User: The target is a lipoyl-binding domain-containing protein from Bacillaceae, possibly a single domain of it: MMEYEVFPKRWGNGQIITSPVKGSVVCIRVETGGKVLEQELIVMIREERGNVKQILTGTNGIVDKVSVKVGDKVVRGDVLLFIKEVL
The starting antibody Fv, numbered sequentially along each chain, is: VH: QVQLVESGGGVVQPGRSLRLSCAASGFTVSSNFMHWVRQAPGKGLEWVAVIYGRNGRTYYTDSVKGRFTISRDNSKNTLYLQMNTLRAEDTAVYYCARERLESKYTYPGGMDVWGKGTTVTVSS VL: DIQMTQSPSSLSASVGDRVTITCRASQSIDLALNWYQQKPGKAPKLLIYAAIALQSGVPSRFSGSGSGTDFTLTISSLQPEDFATYYCQQYYSRPYTFGGGTKVEIK

The predicted pose of the binder on its target:
């Protein structure tokens, strides 16, 4: 199986945040147009075994798009949201 | 293996200063979120401060803002709490605690490693 | 600040009992809640994170449930080593406030 980057991928002046695991989205702390700060919690994903993966931003920025909603099932590499970086 | 050891507690008069140290082993302080949590005698837990692992941002509970400073010395792998203008209500056992980062972007959650605590008594 | 109200403040139970402890937040905190166990003279120990996830090494008799404002810690069959004080803590927003604690005592 190809190992995809499970964290921010660079895209122009922004980042694409992808799921690091297979699971269900159980918490989204951000919305389109919202400001985010580096190392703040943005998404929680519950794995089948009951663990919860808590996802932090990798940069300061503005949320460009939220691609998921609470309750959505995701697999590793699925897009969660887009962040436009603020330097 | 993974251990936190606080020191620097003692008995001091109101208005004085004290610096607490928290020596870490088995992991790197600057790679994790590091917290101070206190517990007054016979009371519950109170979160005091955090320093973020990579960016070094700090946050405090309101009752200590402007008086306490959380910091770290990465060369010594040590967390500090500088406590100025101490008041009787600051009397407590002070714990340092690690909130482990799994990577730059994920963590399993919670304060998973705690020190044994160091006691600060502020009395005249 | 987000206030965390724990109930009961204390309870007495026998070995083998099912014990339920509740925690209520003054506003929605989604799943951003931890549960800790503390024995006298010892530092707290993390049991549950993200309201529902069992910390590694914690016995499966412990479980967490709830979201939003109402949360529950359950011990399915109380053991002698479970007599302790239990604290919830929200980490939705700073300051990361704790509940007042629930002391679980031997009946």
């Amino acid at each position: 199986m190809m190992e995809y980057e499970v964290f921010p991928k660079r895209w122009g002046n922004g980042q694409i945040i992808t799921s690091p695991v297979k699971g269900s989205v159980v918490c989204i702390r951000v919305e389109t147009g919202g400001k985010v700060l580096e190392q703040e919690l943005i998404v929680m994903i519950r794995e089948e075994r009951g663990n919860v993966k808590q996802i932090l931003t990798g940069t300061n920025g503005i949320v460009d798009k939220v691609s998921v909603k609470v309750g959505d099932k995701v697999v590793r590499g699925d897009v969660l949201l887009f962040i436009k970086e603020v330097l | 293996q993974v251990q936190l050891v606080e020191s620097g507690g003692g008995v001091v008069q109101p208005g004085r200063s004290l610096r607490l140290s928290c020596a870490a082993s088995g992991f790197t302080v600057s790679s994790n979120f590091m917290h101070w949590v206190r517990q007054a005698p016979g009371k519950g837990l109170e979160w005091v401060a955090v320093i973020y692992g990579r960016n070094g941002r700090t946050y405090y509970t309101d009752s200590v803002k402007g008086r306490f400073t959380i910091s770290r010395d990465n060369s010594k792998n040590t967390l500090y709490l500088q406590m100025n203008t101490l008041r009787a209500e600051d009397t407590a056992v002070y714990y340092c605690a690690r909130e482990r980062l799994e990577s730059k972007y994920t963590y399993p959650g919670g304060m998973d490693v705690w020190g044994k605590g160091t006691t600060v008594t502020v009395s005249s | 600040d987000i206030q965390m109200t724990q109930s009961p403040s204390s309870l007495s139970a026998s070995v083998g009992d099912r014990v339920t402890i509740t925690c209520r937040a003054s506003q929605s905190i989604d799943l951003a809640l931890n549960w800790y166990q503390q024995k006298p003279g010892k530092a707290p120990k993390l049991l549950i994170y993200a309201a529902i996830a069992l910390q590694s090494g914690v016995p499966s008799r412990f479980s967490g449930s709830g979201s939003g404002t109402d949360f529950t810690l359950t011990i399915s069959s109380l053991q002698p080593e479970d007599f302790a004080t239990y604290y919830c803590q929200q980490y939705y927003s700073r300051p990361y406030t704790f509940g007042g604690g629930t002391k679980v005592e031997i009946k």

Advisor: All structures and outcomes here are computed predictions, with no laboratory measurement behind them.

User: What does heavy-chain R54Y+Y59H+S103W+K104H do?

Advisor: It ranks far below the start, which remains the current lead. Heavy-chain S103 lies against target F7, while R54 and Y59 only graze the target. The mutant cannot be placed reliably; bulky tryptophan might crowd F7, but no mutation is isolated.

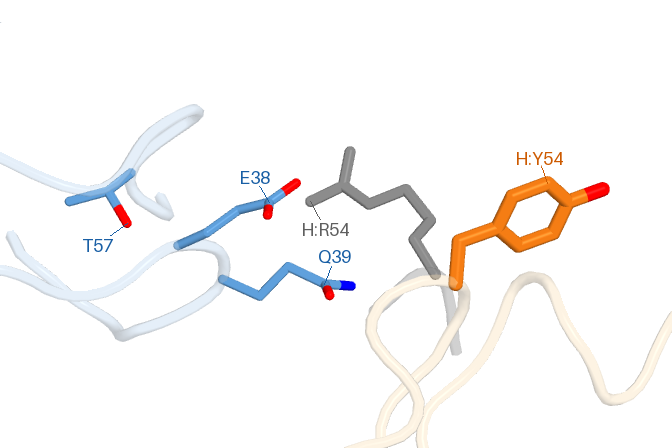
Heavy-chain R54Y overlaid on the earlier pose near target E38, Q39 and T57, with the old side chain gray, the new orange and the target blue. In every panel, a dashed line is a polar contact in that particular model; the text counts only contacts that most of the models share.

User: And light-chain D30Q+A32L?

Advisor: Predicted binding is stronger, making this the current lead. Light-chain A32 only brushes target M44, whereas leucine reaches R29, L41 and M44, plausibly filling a largely greasy patch. Light-chain Q30 keeps aspartate's contact with target C27, though it may contribute too.

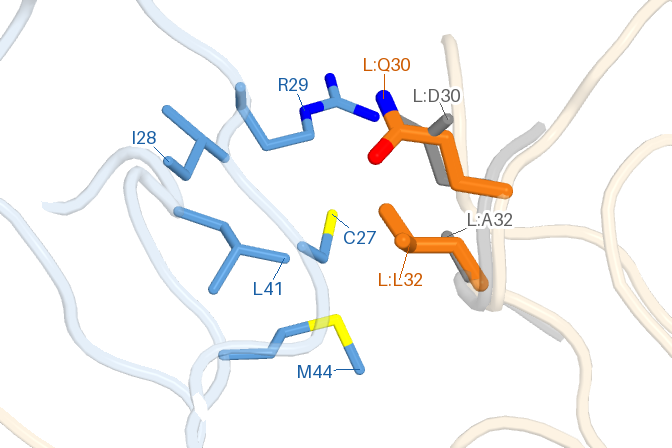
Light-chain A32L and D30Q with target C27, R29, L41 and M44.

User: What about heavy-chain L101Q with light-chain Q30E+R94N?

Advisor: Predicted affinity falls sharply, so the lead stays. Heavy-chain Q101 gains a hydrogen bond to target Q39, and light-chain E30 still touches target C27. However, light-chain N94 loses arginine's salt bridge to target E40, and CDR-H3 loses contacts with target F7 and P20. These losses probably outweigh the gain.

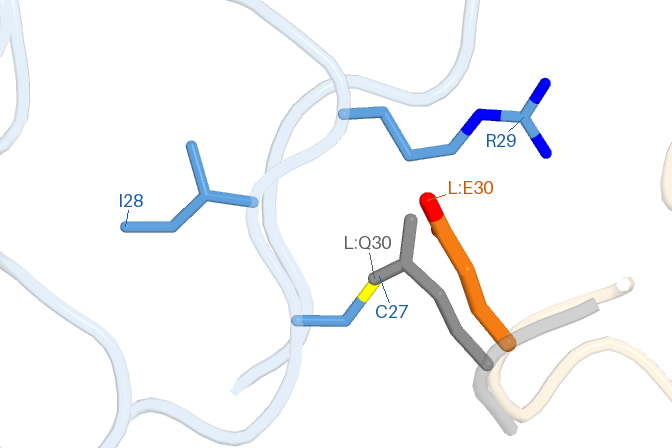
Light-chain Q30E with target C27, I28 and R29.

User: How does heavy-chain N55D+Y105W with light-chain Y91F fare?

Advisor: It ranks much lower, with no dependable pose. In the lead, heavy-chain N55 hydrogen-bonds to target Q39 and the E38 backbone, and aspartate cannot donate such bonds. Phenylalanine lacks the hydroxyl that lets light-chain Y91 bond to target Q54. Tryptophan may also fit poorly where heavy-chain Y105 meets target F7 and P8.

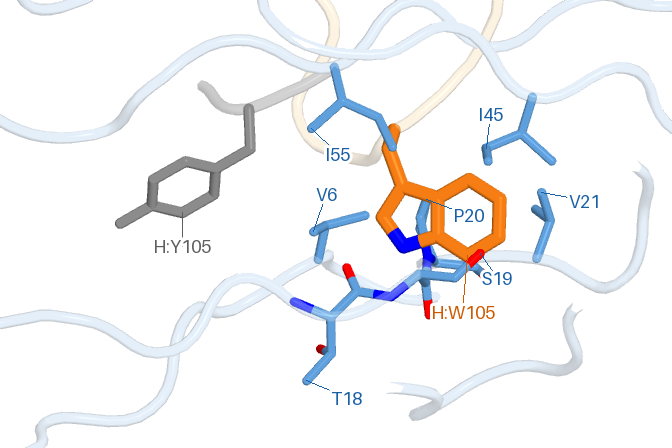
Heavy-chain Y105W overlaid on the earlier pose near target V6, P20 and I55.

User: And heavy-chain Y52S+Y107P?

Advisor: Predicted binding is much weaker, and the placement is uncertain. Heavy-chain Y107 pairs backbone to backbone with target Q54, which proline, lacking an amide hydrogen, could disrupt. Serine also removes the heavy-chain Y52 ring that rests against target Q39.

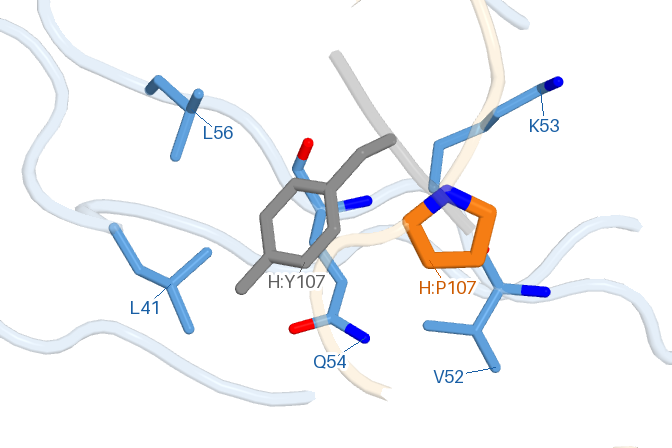
Heavy-chain Y107P overlaid on the earlier pose near target L41, Q54 and L56.

User: What happens with heavy-chain Y105L+Y107F and light-chain I52Y+Y91T?

Advisor: This mutant ranks far lower and yields no trustworthy complex. It removes the rings of heavy-chain Y105, beside target F7, and light-chain Y91, beside target Q54. It also enlarges light-chain I52, which touches target R46 and V52. The individual effects cannot be separated.

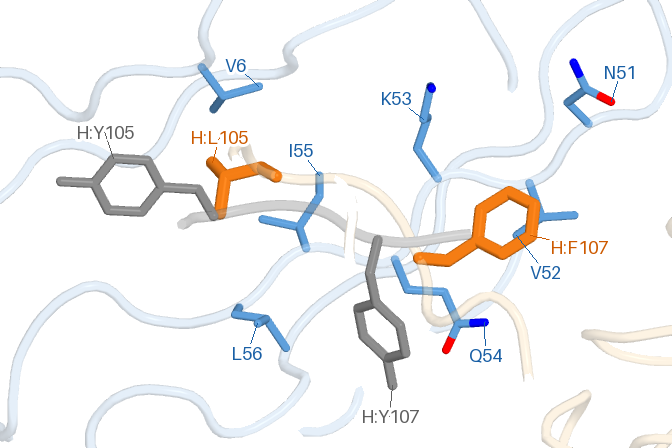
Heavy-chain Y105L and Y107F overlaid on the earlier pose near target V6, Q54 and L56.

User: And heavy-chain S30R+G53P+Y107F?

Advisor: Predicted affinity rises, and this becomes the current lead. Heavy-chain F107 loses tyrosine's extra hydrogen bond to target Q54 but keeps the backbone pairing and contacts with Q54 and L56, so the hydroxyl seems dispensable. Heavy-chain P53 and R54 gain bonds to target Q39 as N55 loses one; proline may steady CDR-H2. Heavy-chain R30 makes no lasting contact, and the credit cannot be divided.

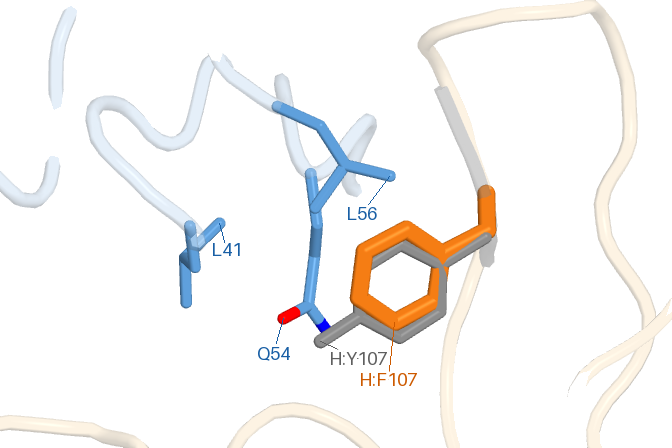
Heavy-chain Y107F with target L41, Q54 and L56.

User: What about heavy-chain F33Y+Y52R with light-chain Y49L+R94S?

Advisor: It ranks far below the current lead, without a reliable pose. Heavy-chain Y52 and light-chain R94 both hold target E40, light-chain Y49 bonds to the target V52 backbone, and heavy-chain F33 touches target L56. Disturbing these together probably removes too much support.

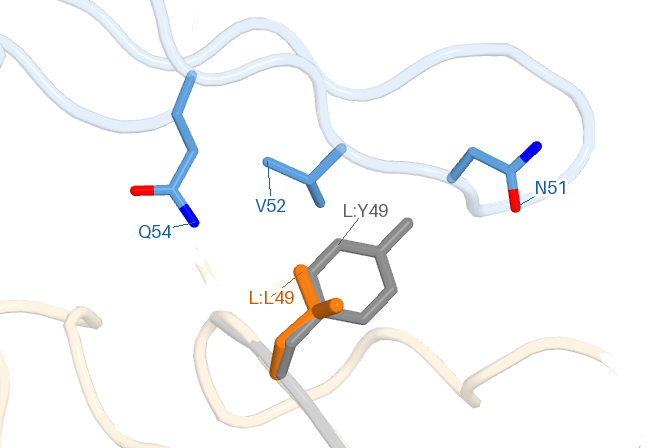
Light-chain Y49L overlaid on the earlier pose near target N51, V52 and Q54.

User: How about heavy-chain R54Q+Y105D with light-chain Y91R?

Advisor: Predicted binding weakens greatly, leaving the pose unresolved. Charges replace the rings of heavy-chain Y105, against target F7, P8 and G58, and light-chain Y91, against target Q54. Both sites plausibly prefer a flat, uncharged surface. The heavy-chain R54 bond to target Q39 is also at risk.

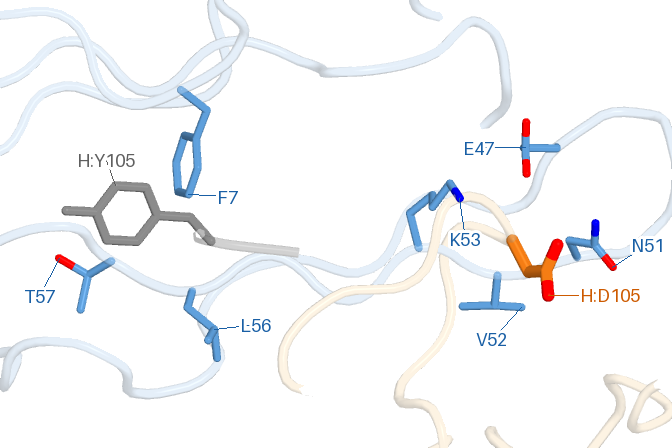
Heavy-chain Y105D overlaid on the earlier pose near target F7, L56 and T57.

User: And heavy-chain Y59E+Y105R with light-chain Y49R?

Advisor: Predicted affinity drops steeply, with no settled pose. Flexible arginine may poorly replace heavy-chain Y105 against target F7, or light-chain Y49 against target V52. Glutamate at heavy-chain 59 could also repel nearby target E40.

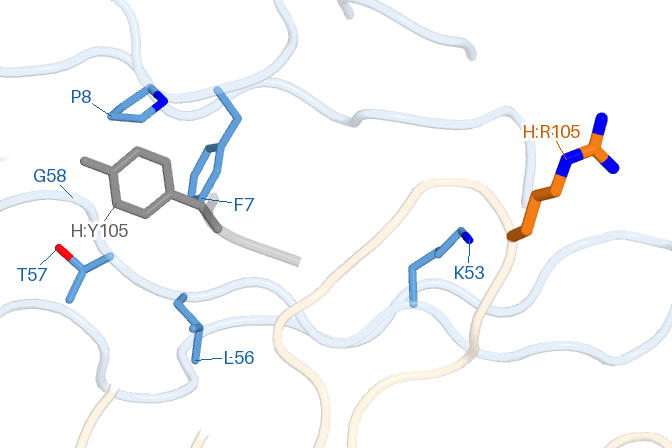
Heavy-chain Y105R overlaid on the earlier pose near target F7, P8 and G58.

User: What does heavy-chain T106R with light-chain A53P do?

Advisor: It ranks much lower. Heavy-chain 106 trades contact with target P20 for backbone pairing with Q54, while light-chain P53 still touches target V52. The pose shifts, and heavy-chain R54 and N55 lose hydrogen bonds to target Q39, which may cost more than the pairing adds.

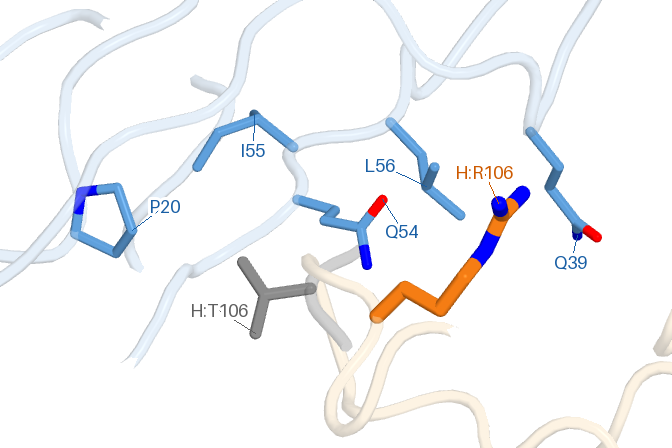
Heavy-chain T106R with target P20, Q39 and Q54.

User: And heavy-chain Y52T+R57H+L101Y with light-chain L32R?

Advisor: Predicted binding is far weaker, and no convincing pose emerges. Heavy-chain Y52 hydrogen-bonds to target E40 and R57 forms a salt bridge with it; shorter replacements may not reach. Light-chain L32R puts a positive charge by target L41, M44 and the like-charged R29, probably a poor match.

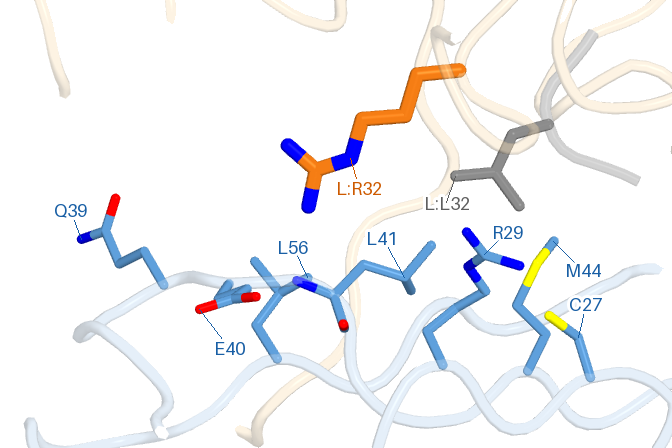
Light-chain L32R with target R29, L41 and M44.

User: What about heavy-chain P53F+Y59P with light-chain L32A?

Advisor: The mutant ranks far lower. Light-chain A32 gives up target R29 and L41 and only skims M44, consistent with leucine being useful there. Heavy-chain F53 touches target Q39 and L56 but loses proline's backbone bond to Q39, and P59 has no stable contact. New CDR-H2 bonds to target E38 apparently don't compensate.

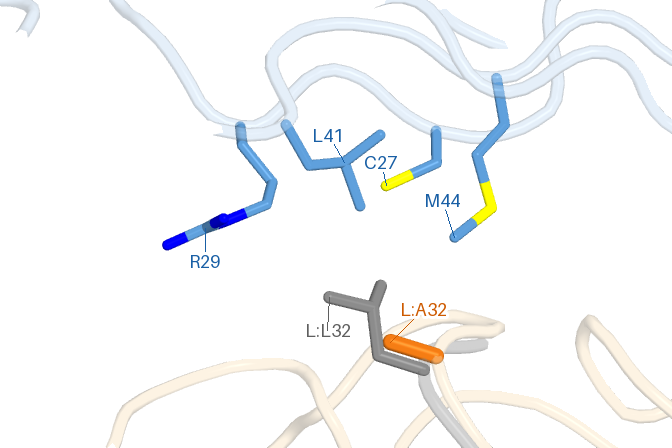
Light-chain L32A with target R29, L41 and M44.

User: And heavy-chain Y105P+P108L?

Advisor: Predicted affinity falls a long way, and the pose is uncertain. Proline removes the heavy-chain Y105 ring and could break its backbone pairing with target L56. Heavy-chain P108 bonds to target Q54 through its backbone, which leucine could in principle also do.

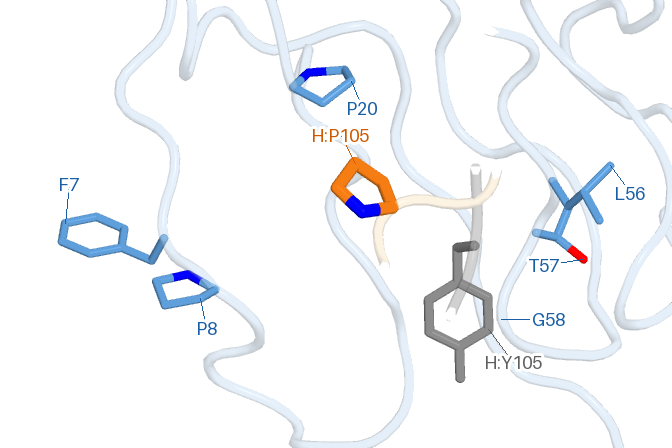
Heavy-chain Y105P with target F7, P8 and L56.

User: How does heavy-chain Y52A+F107Y with light-chain A50Y+Y91M do?

Advisor: It ranks much lower and cannot be placed with confidence. Heavy-chain Y107 is tolerated in earlier leads, so the other mutations are likelier causes. Heavy-chain Y52 and light-chain Y91 lose hydroxyls suited to target E40 and Q54, respectively, and tyrosine at light-chain 50 may crowd target V52.

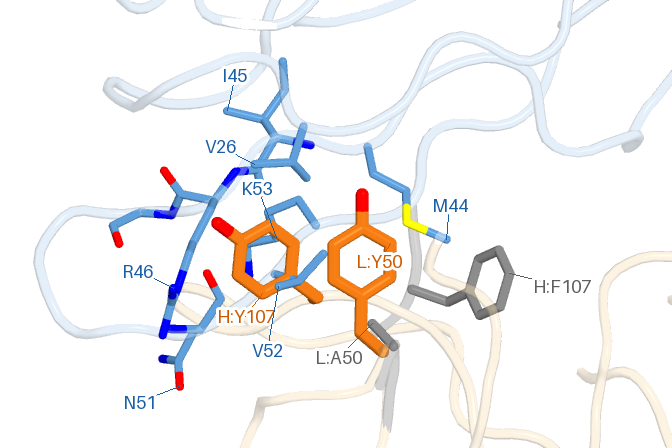
Heavy-chain F107Y and light-chain A50Y overlaid on the earlier pose near target M44, R46 and V52.

User: And heavy-chain E102S+F107L with light-chain Q30L?

Advisor: Predicted binding is much weaker, with no reliable placement. Serine cannot keep the heavy-chain E102 salt bridge to target K53, and leucine may cover target Q54 and L56 less well than heavy-chain F107. The effect of light-chain Q30L, beside target C27, is unclear.

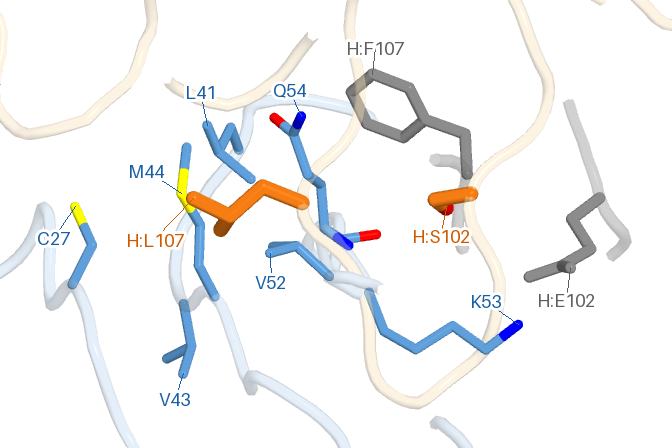
Heavy-chain F107L and E102S overlaid on the earlier pose near target L41, K53 and Q54.

User: What about heavy-chain N32D+E99D+K104E+P108L?

Advisor: It ranks higher and becomes the current lead. Heavy-chain L108 keeps the backbone bond to target Q54, suggesting Y105P was the problem in the earlier pair. The other mutated residues make no lasting target contact, so the gain has no direct explanation. CDR-H3 may settle differently, since heavy-chain T106 leaves target P20 for Q54 and I55.

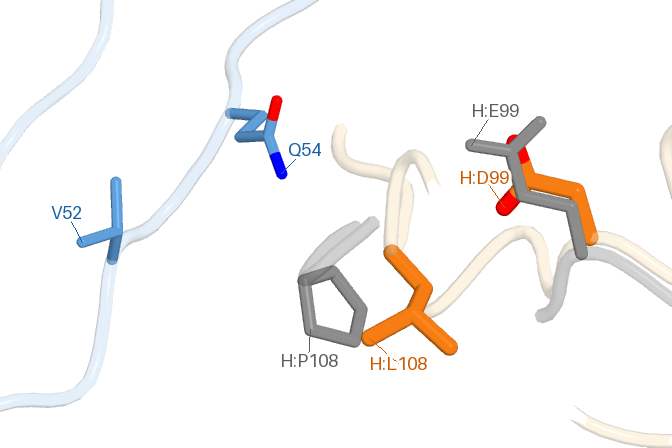
Heavy-chain P108L and E99D with target V52 and Q54.

User: And heavy-chain F107H with light-chain L31F+A50V+Y91L?

Advisor: Predicted affinity falls sharply, so the lead stays. Heavy-chain H107 keeps its backbone pairing but no longer packs against target L41 or Q54. Light-chain L91 loses tyrosine's hold on target Q54, F31 loses target M44, and V50 still touches target V52. Thinner packing around target Q54 is a plausible cause.

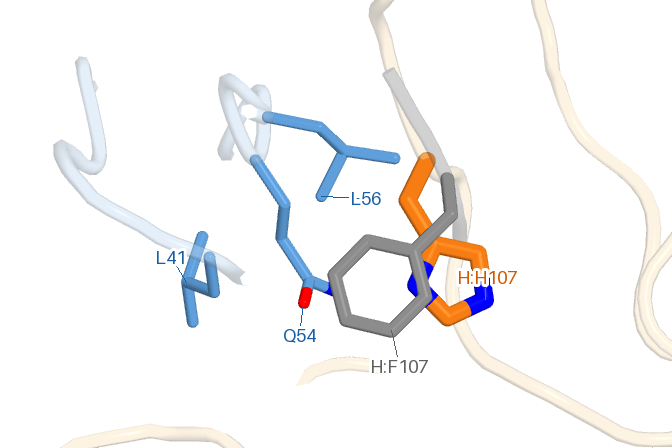
Heavy-chain F107H with target L41, Q54 and L56.

User: Which design is best overall, and what does this target want?

Advisor: The best carries heavy-chain S30R+N32D+G53P+E99D+K104E+Y107F+P108L and light-chain D30Q+A32L. It ranks far above the start, with a confidently predicted interface: VH: QVQLVESGGGVVQPGRSLRLSCAASGFTVRSDFMHWVRQAPGKGLEWVAVIYPRNGRTYYTDSVKGRFTISRDNSKNTLYLQMNTLRAEDTAVYYCARDRLESEYTFLGGMDVWGKGTTVTVSS VL: DIQMTQSPSSLSASVGDRVTITCRASQSIQLLLNWYQQKPGKAPKLLIYAAIALQSGVPSRFSGSGSGTDFTLTISSLQPEDFATYYCQQYYSRPYTFGGGTKVEIK

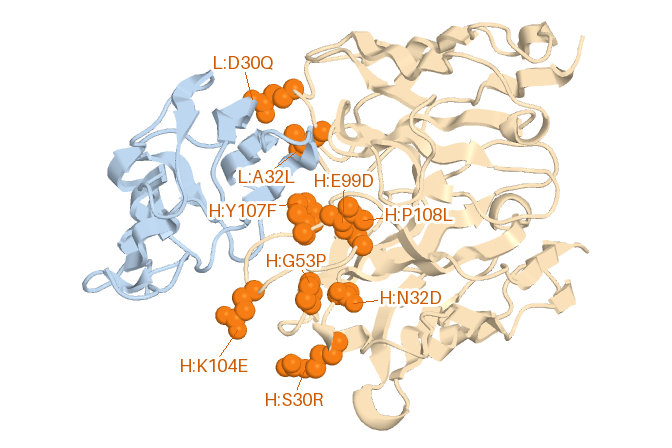
The final complex, with the target pale blue, the binder pale orange and side chains changed from the start as orange spheres.

The predictions favor CDR-H3 backbone pairing with target Q54 and L56, with tyrosine at heavy-chain 105 against target F7 and P8, and phenylalanine or tyrosine at heavy-chain 107. They favor leucine at light-chain 32 for target L41 and M44, and hydrogen-bonding tyrosines at light-chain 49 and 91 and heavy-chain 52, facing target V52, Q54 and E40, respectively. Complementary charges also persist: heavy-chain R57 and light-chain R94 meet target E40, and heavy-chain E102 meets target K53.

They disfavor proline at heavy-chain 105 or 107, charges in the greasy patches, and loss of those tyrosines or salt bridges. Every mutant combines mutations, so these preferences for individual positions remain inferences.